The starting design is an antibody Fv modelled against a DUF7684 domain-containing protein from Burkholderiales, where it sits across an acidic, largely helical surface.

Target sequence: MSYSGKIVLFSASGYRPERDDVFLRDLLAARIELFCAVGVDAEKWEDALDWICIGEDELGEYVIVTTAHKDESLAEVVAFAEAFETRVPHSVQVVHR

Starting design: VH: QVQLQQPGAELVKPGASVKVSCKASGYDFDFFVIYWVKQRPGQGLEWIGRIKVLKGTTNYNQKFKGKATLTVDKSSSTAYMQLSSLTSEDSAVYYCAIRDGASKSRTPYWGQGTSVTVSS VL: DIVMTQSQKFMSTSVGDRVSVTCKASQNIYNYAAWYQQKPGQSPKALIYSAKNRYSGVPDRFTGSGSGTDFTLTISNVQSEDLAEYFCQQHLSLERTFGAGTKLELK

Numbering is sequential along each chain; binder residues carry VH or VL, and unprefixed residues are the target's. VH R50, VH K52, VH R99 and VL R96 form salt bridges with the acidic cluster of E46, D47 and D50. Beside it, VL Y49 and VL H91 cover W51. VL Y30 and VL Y32 hold one flank around P17, while VH F31 and VH K55 rest on the strand bearing V65 and T67. All structures and binding outcomes here come from calculation, and none has been measured.

Trial 1 changes R to K at position 106 of VH and is predicted to be neutral. The arginine lies against C53 and I54 and hydrogen bonds to the Y62 backbone. Lysine stays against I54 and bonds to that residue's backbone instead, apparently a fair exchange. The starting design remains the incumbent, the best design so far and the basis for the next trial.

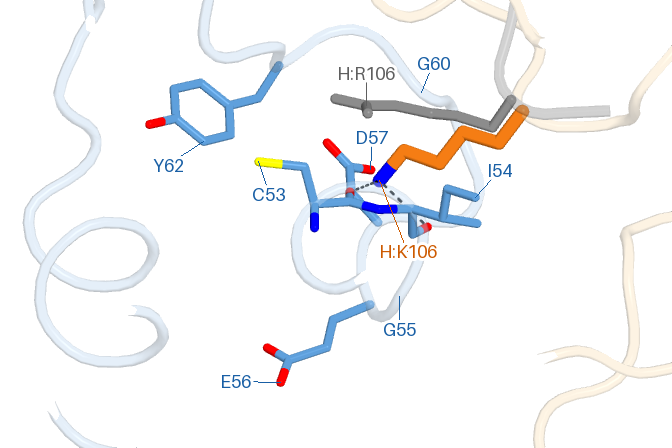
VH R to K at position 106 near target C53, I54 and Y62, with the old side chain gray, the new one orange and target residues blue. These views use one predicted model apiece and draw its polar contacts as dashes; the text goes by what most predictions agree on, which may be fewer bonds.

In trial 2, Y to N at position 55 of VL gives a predicted loss. The tyrosine only grazes W51, and asparagine has no lasting contact, although VL Y49 picks up G55. So slight a contact hardly explains the loss; perhaps the ring also supports neighboring binder residues.

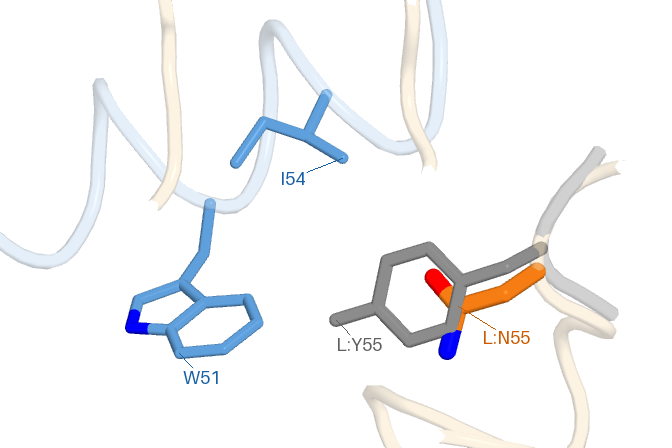
VL Y to N at position 55, with target W51 and I54.

Trial 3, F to N at position 31 of VH, is disfavored by the calculation. The phenyl ring rests on V65, whereas asparagine finds no stable partner. VL Y49 again gains G55, but this seems not to repay the loss of hydrophobic cover on the strand.

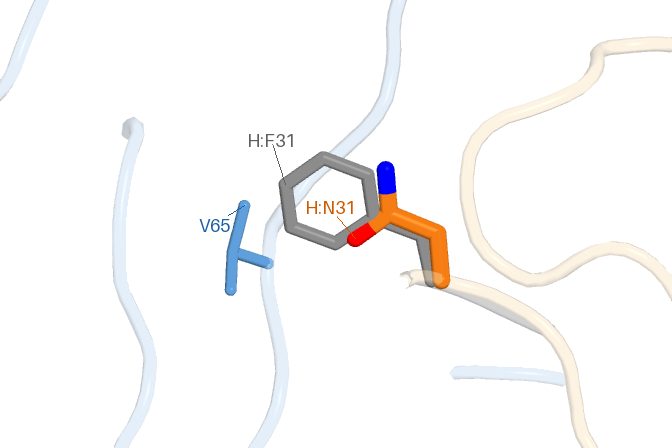
VH F to N at position 31, beside target V65.

Trial 4 pairs A to G at position 102 of VH with Y to L at position 55 of VL, and computed binding drops sharply. VH position 102 skims V63 either way, and VL position 55 trades a marginal contact with W51 for one with I54. Elsewhere, VH R50 gains a salt bridge to D47 and VH K55 leaves T67. These shifts do not explain so large a loss, and neither substitution can be singled out.

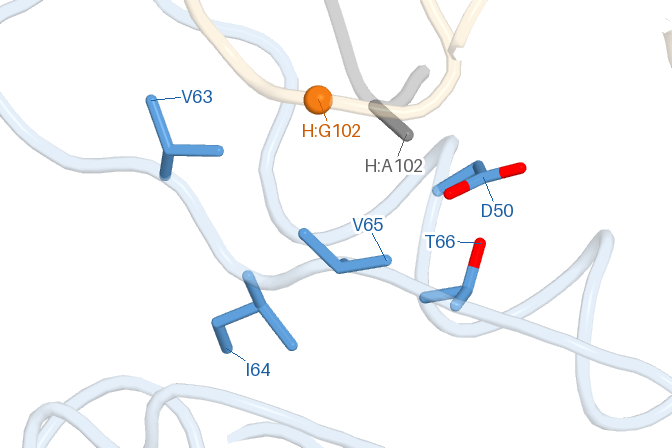
VH A to G at position 102, with target D50 and V63 through T66.

Trial 5 makes two VL substitutions, Y to L at position 32 and L to K at position 94, for a large predicted loss. In the incumbent, VL Y32 hydrogen bonds to Y15 and D21 and leans on P17, while VL L94 lies against E43, K44 and D47. The variant cannot be placed reliably, so its contacts are unknown. Leucine lacks the bonding hydroxyl, and lysine might be repelled by K44, but both explanations are conjecture.

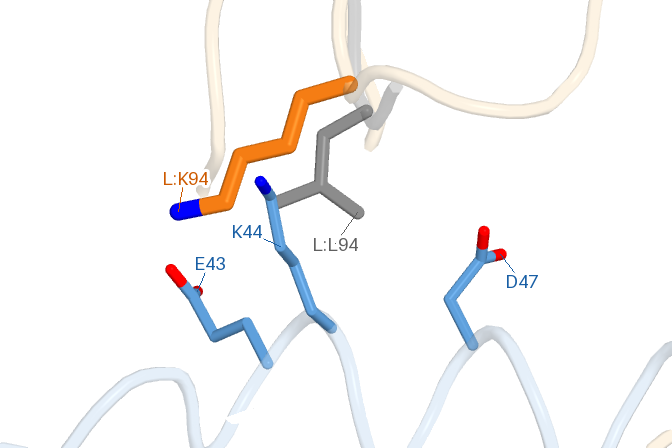
VL L to K at position 94 near target E43, K44 and D47, with the variant laid onto the earlier design's pose.

Trial 6, G to L at position 101 of VH, leaves computed binding about level. Leucine turns a glancing contact with D50 into real packing, but a hydrocarbon probably gains little against a carboxylate. The incumbent keeps its glycine.

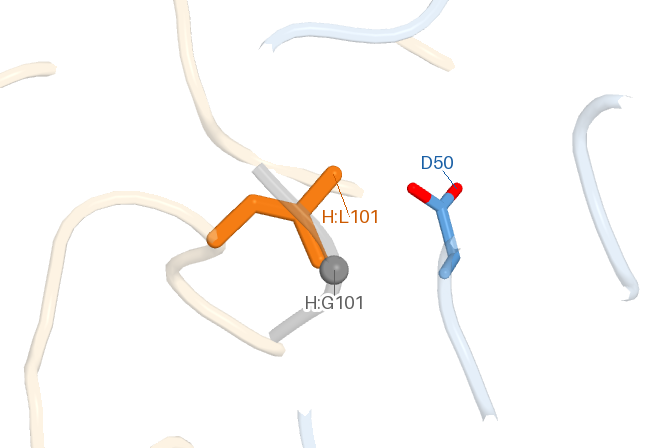
VH G to L at position 101 beside target D50, with the old binder laid onto the new pose.

In trial 7, Y to Q at position 30 of VL is predicted to be deleterious. Tyrosine contacts P17 and E18 and hydrogen bonds to the latter; glutamine retains only P17. The ring seems well suited to covering the proline while holding a donor within reach of the glutamate.

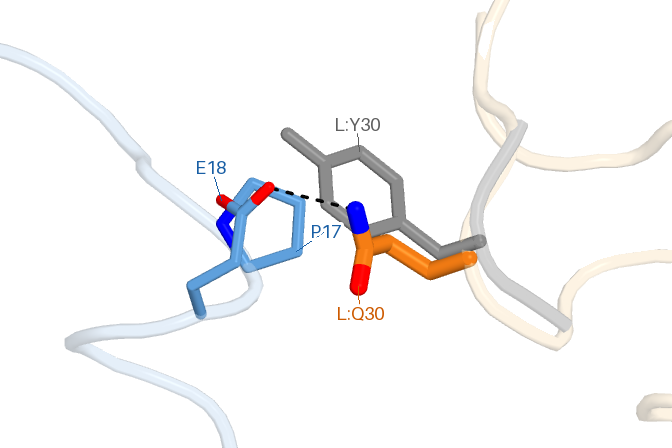
VL Y to Q at position 30, with target P17 and E18.

Trial 8 changes K to R at position 55 of VH, and computed binding goes up. Arginine preserves the lysine's packing against T67 and H69 and its salt bridge to E72, then adds contact with F80 and a hydrogen bond to the A68 backbone. With the charge unchanged, the gain plausibly comes from the broad, flat guanidinium and its extra donors. This variant becomes the incumbent.

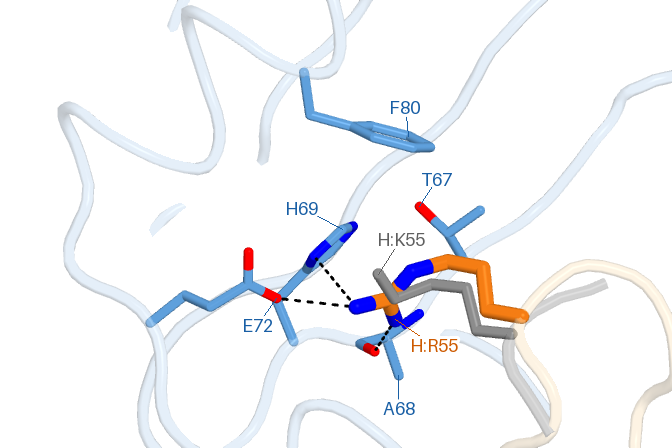
VH K to R at position 55, among target T67, A68, H69, E72 and F80.

Trial 9 repeats G to L at position 101 of VH on the new incumbent, with no appreciable predicted change. Here the glycine brushes V63, while leucine again settles against D50. The added contact appears to be worth little, and the substitution is not kept.

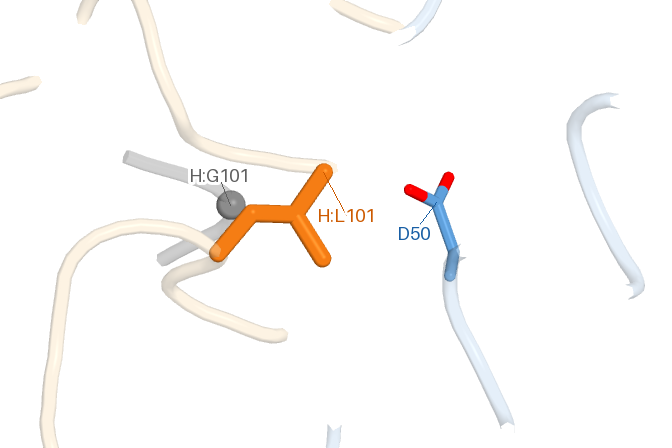
VH G to L at position 101, next to target D50.

Trial 10 combines T to V at position 57 of VH with H to Y at position 91 of VL, and the calculation disfavors the pair. Valine just reaches E43 and A68, where threonine had no persistent contact. Tyrosine lies against W51 as histidine did, and VH R106 gains a hydrogen bond to the I54 backbone. Nothing in these contacts explains the loss or assigns it to either substitution.

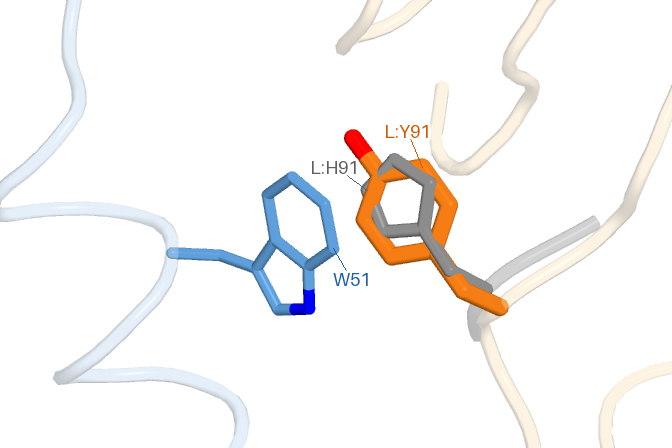
VL H to Y at position 91, against target W51.

In trial 11, L to Y at position 54 and R to F at position 99, both in VH, produce a predicted loss. The leucine only skims V65, T67 and F84, whereas tyrosine packs against T67, F80 and F84. However, VH R55 loses its F80 contact and its bond to the A68 backbone. At VH position 99, phenylalanine keeps the arginine's contact with W51 but gives up I54. The tyrosine may be displacing its neighbor, or the lost positive charge may matter near the acidic helix; the trial cannot separate the two.

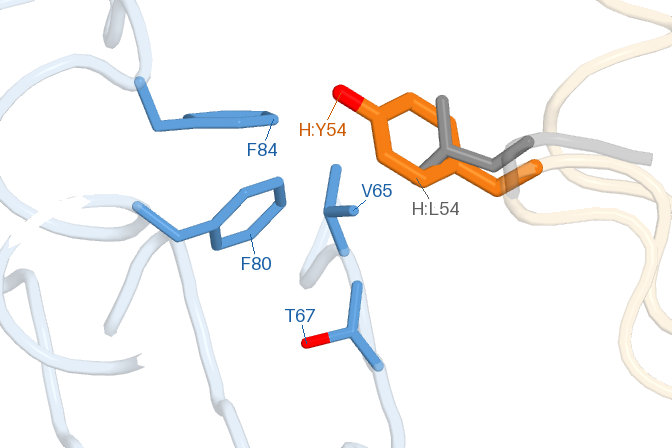
VH L to Y at position 54, with target V65, T67, F80 and F84.

Trial 12 joins G to L at position 101 of VH with L to Y at position 92 of VL and is predicted to be beneficial. VH L101 meets D50 as before. Where VL L92 scarcely reached P17, tyrosine lies against it and hydrogen bonds to K44. VL H91 also gains a hydrogen bond to W51, while VL Y49 loses one to the G55 backbone. Because the VH substitution alone was neutral on this incumbent, the tyrosine is the likelier source of the gain, though it may depend on its partner. Both pass into the new incumbent.

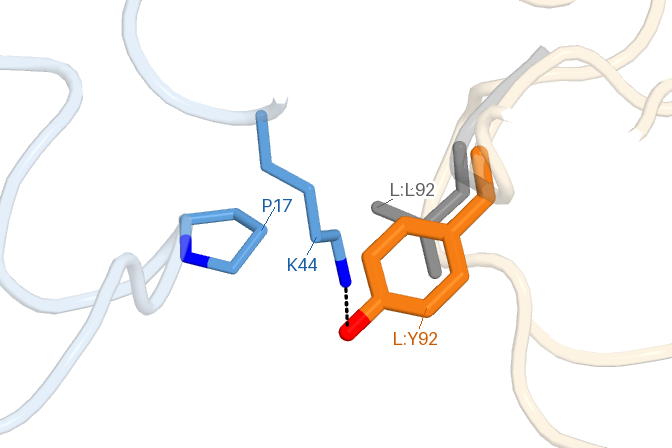
VL L to Y at position 92, with target P17 and K44.

Trial 13, P to M at position 108 of VH, is neutral in the calculation. Neither side chain engages the target consistently, and a new hydrogen bond from VH R99 to the D50 backbone brings no evident advantage. The proline stays.

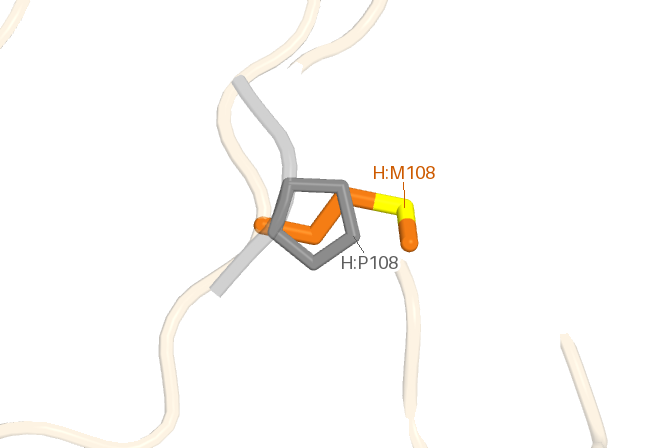
VH P to M at position 108, with no target residue close enough to draw.

With K to R at position 52 of VH in trial 14, computed binding holds about steady. Arginine reproduces the lysine's packing against E46, its salt bridges to E46 and D50, and its hydrogen bonds to the T66 side chain and backbone. VH R50 meanwhile loses its bridge to E46. Lysine seems already to satisfy this site, and the incumbent stands.

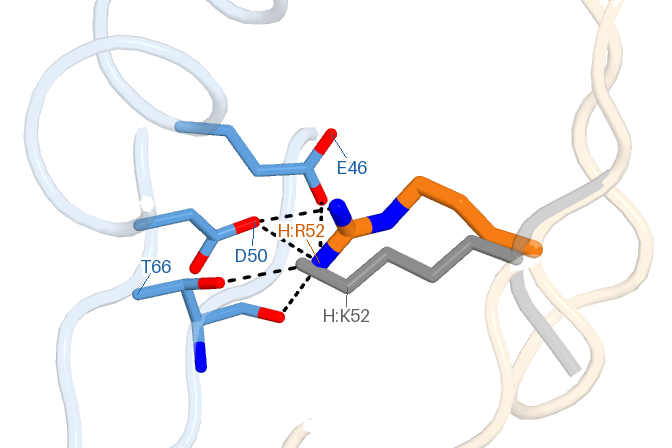
VH K to R at position 52, among target E46, D50 and T66.

Trial 15 changes N to Y at position 59 of VH and Y to V at position 30 of VL, and computed binding goes down. The new VH tyrosine only brushes E43, to which asparagine was hydrogen bonded, and the valine keeps P17 but cannot bond to E18. VH R106 and VH T107 gain hydrogen bonds to E58, while VH K104 leaves G60. Losing the bonds to E43 and E18 is a plausible cause, consistent with trial 7, but each substitution's share is unknown.

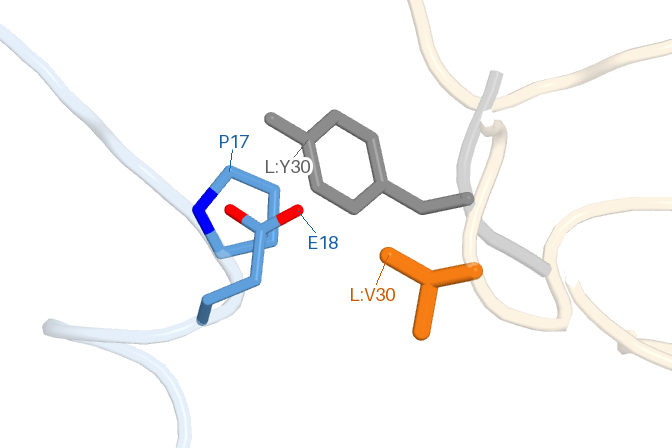
VL Y to V at position 30, with target P17 and E18.

The best design overall is the incumbent from trial 12, with a confidently modelled interface and a large predicted gain over the start. It carries K to R at position 55 and G to L at position 101 of VH, and L to Y at position 92 of VL.

Final design: VH: QVQLQQPGAELVKPGASVKVSCKASGYDFDFFVIYWVKQRPGQGLEWIGRIKVLRGTTNYNQKFKGKATLTVDKSSSTAYMQLSSLTSEDSAVYYCAIRDLASKSRTPYWGQGTSVTVSS VL: DIVMTQSQKFMSTSVGDRVSVTCKASQNIYNYAAWYQQKPGQSPKALIYSAKNRYSGVPDRFTGSGSGTDFTLTISNVQSEDLAEYFCQQHYSLERTFGAGTKLELK

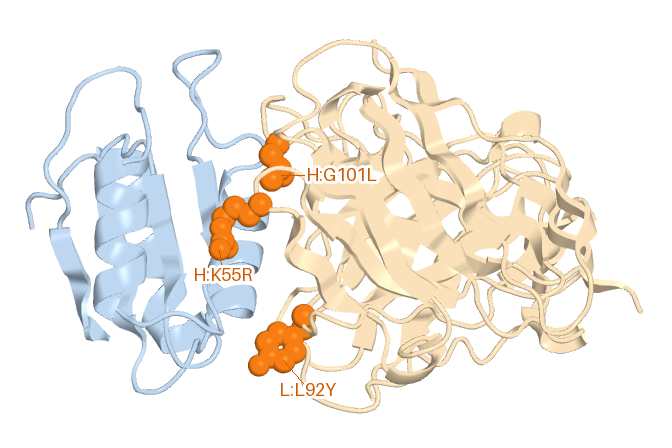
The whole final complex, with the target pale blue, the binder pale orange and side chains that differ from the start as orange spheres.

The predictions favor a binder that meets the acidic helix with positive charge, supplied by VH R50, VL R96 and either lysine or arginine at VH position 52. Around that center they favor side chains that both pack and hydrogen bond: arginine at VH position 55 for A68, E72 and F80, and tyrosine around P17 at VL position 30 and probably VL positions 92 and 32. Hydrophobic cover comes from VH F31 on V65 and VL Y49 on W51 and I54. VH N59, VH R99, VL H91 and VL L94 also look worth keeping, although each was changed only as part of a pair.

The calculation disfavors trading the rings of VH F31, VL Y30 or VL Y55 for smaller amides, even where the visible contact is slight. Added bulk alone, as against D50, brings no clear predicted gain, and new contacts are best avoided when they cost established hydrogen bonds to E18, E43 or the A68 backbone.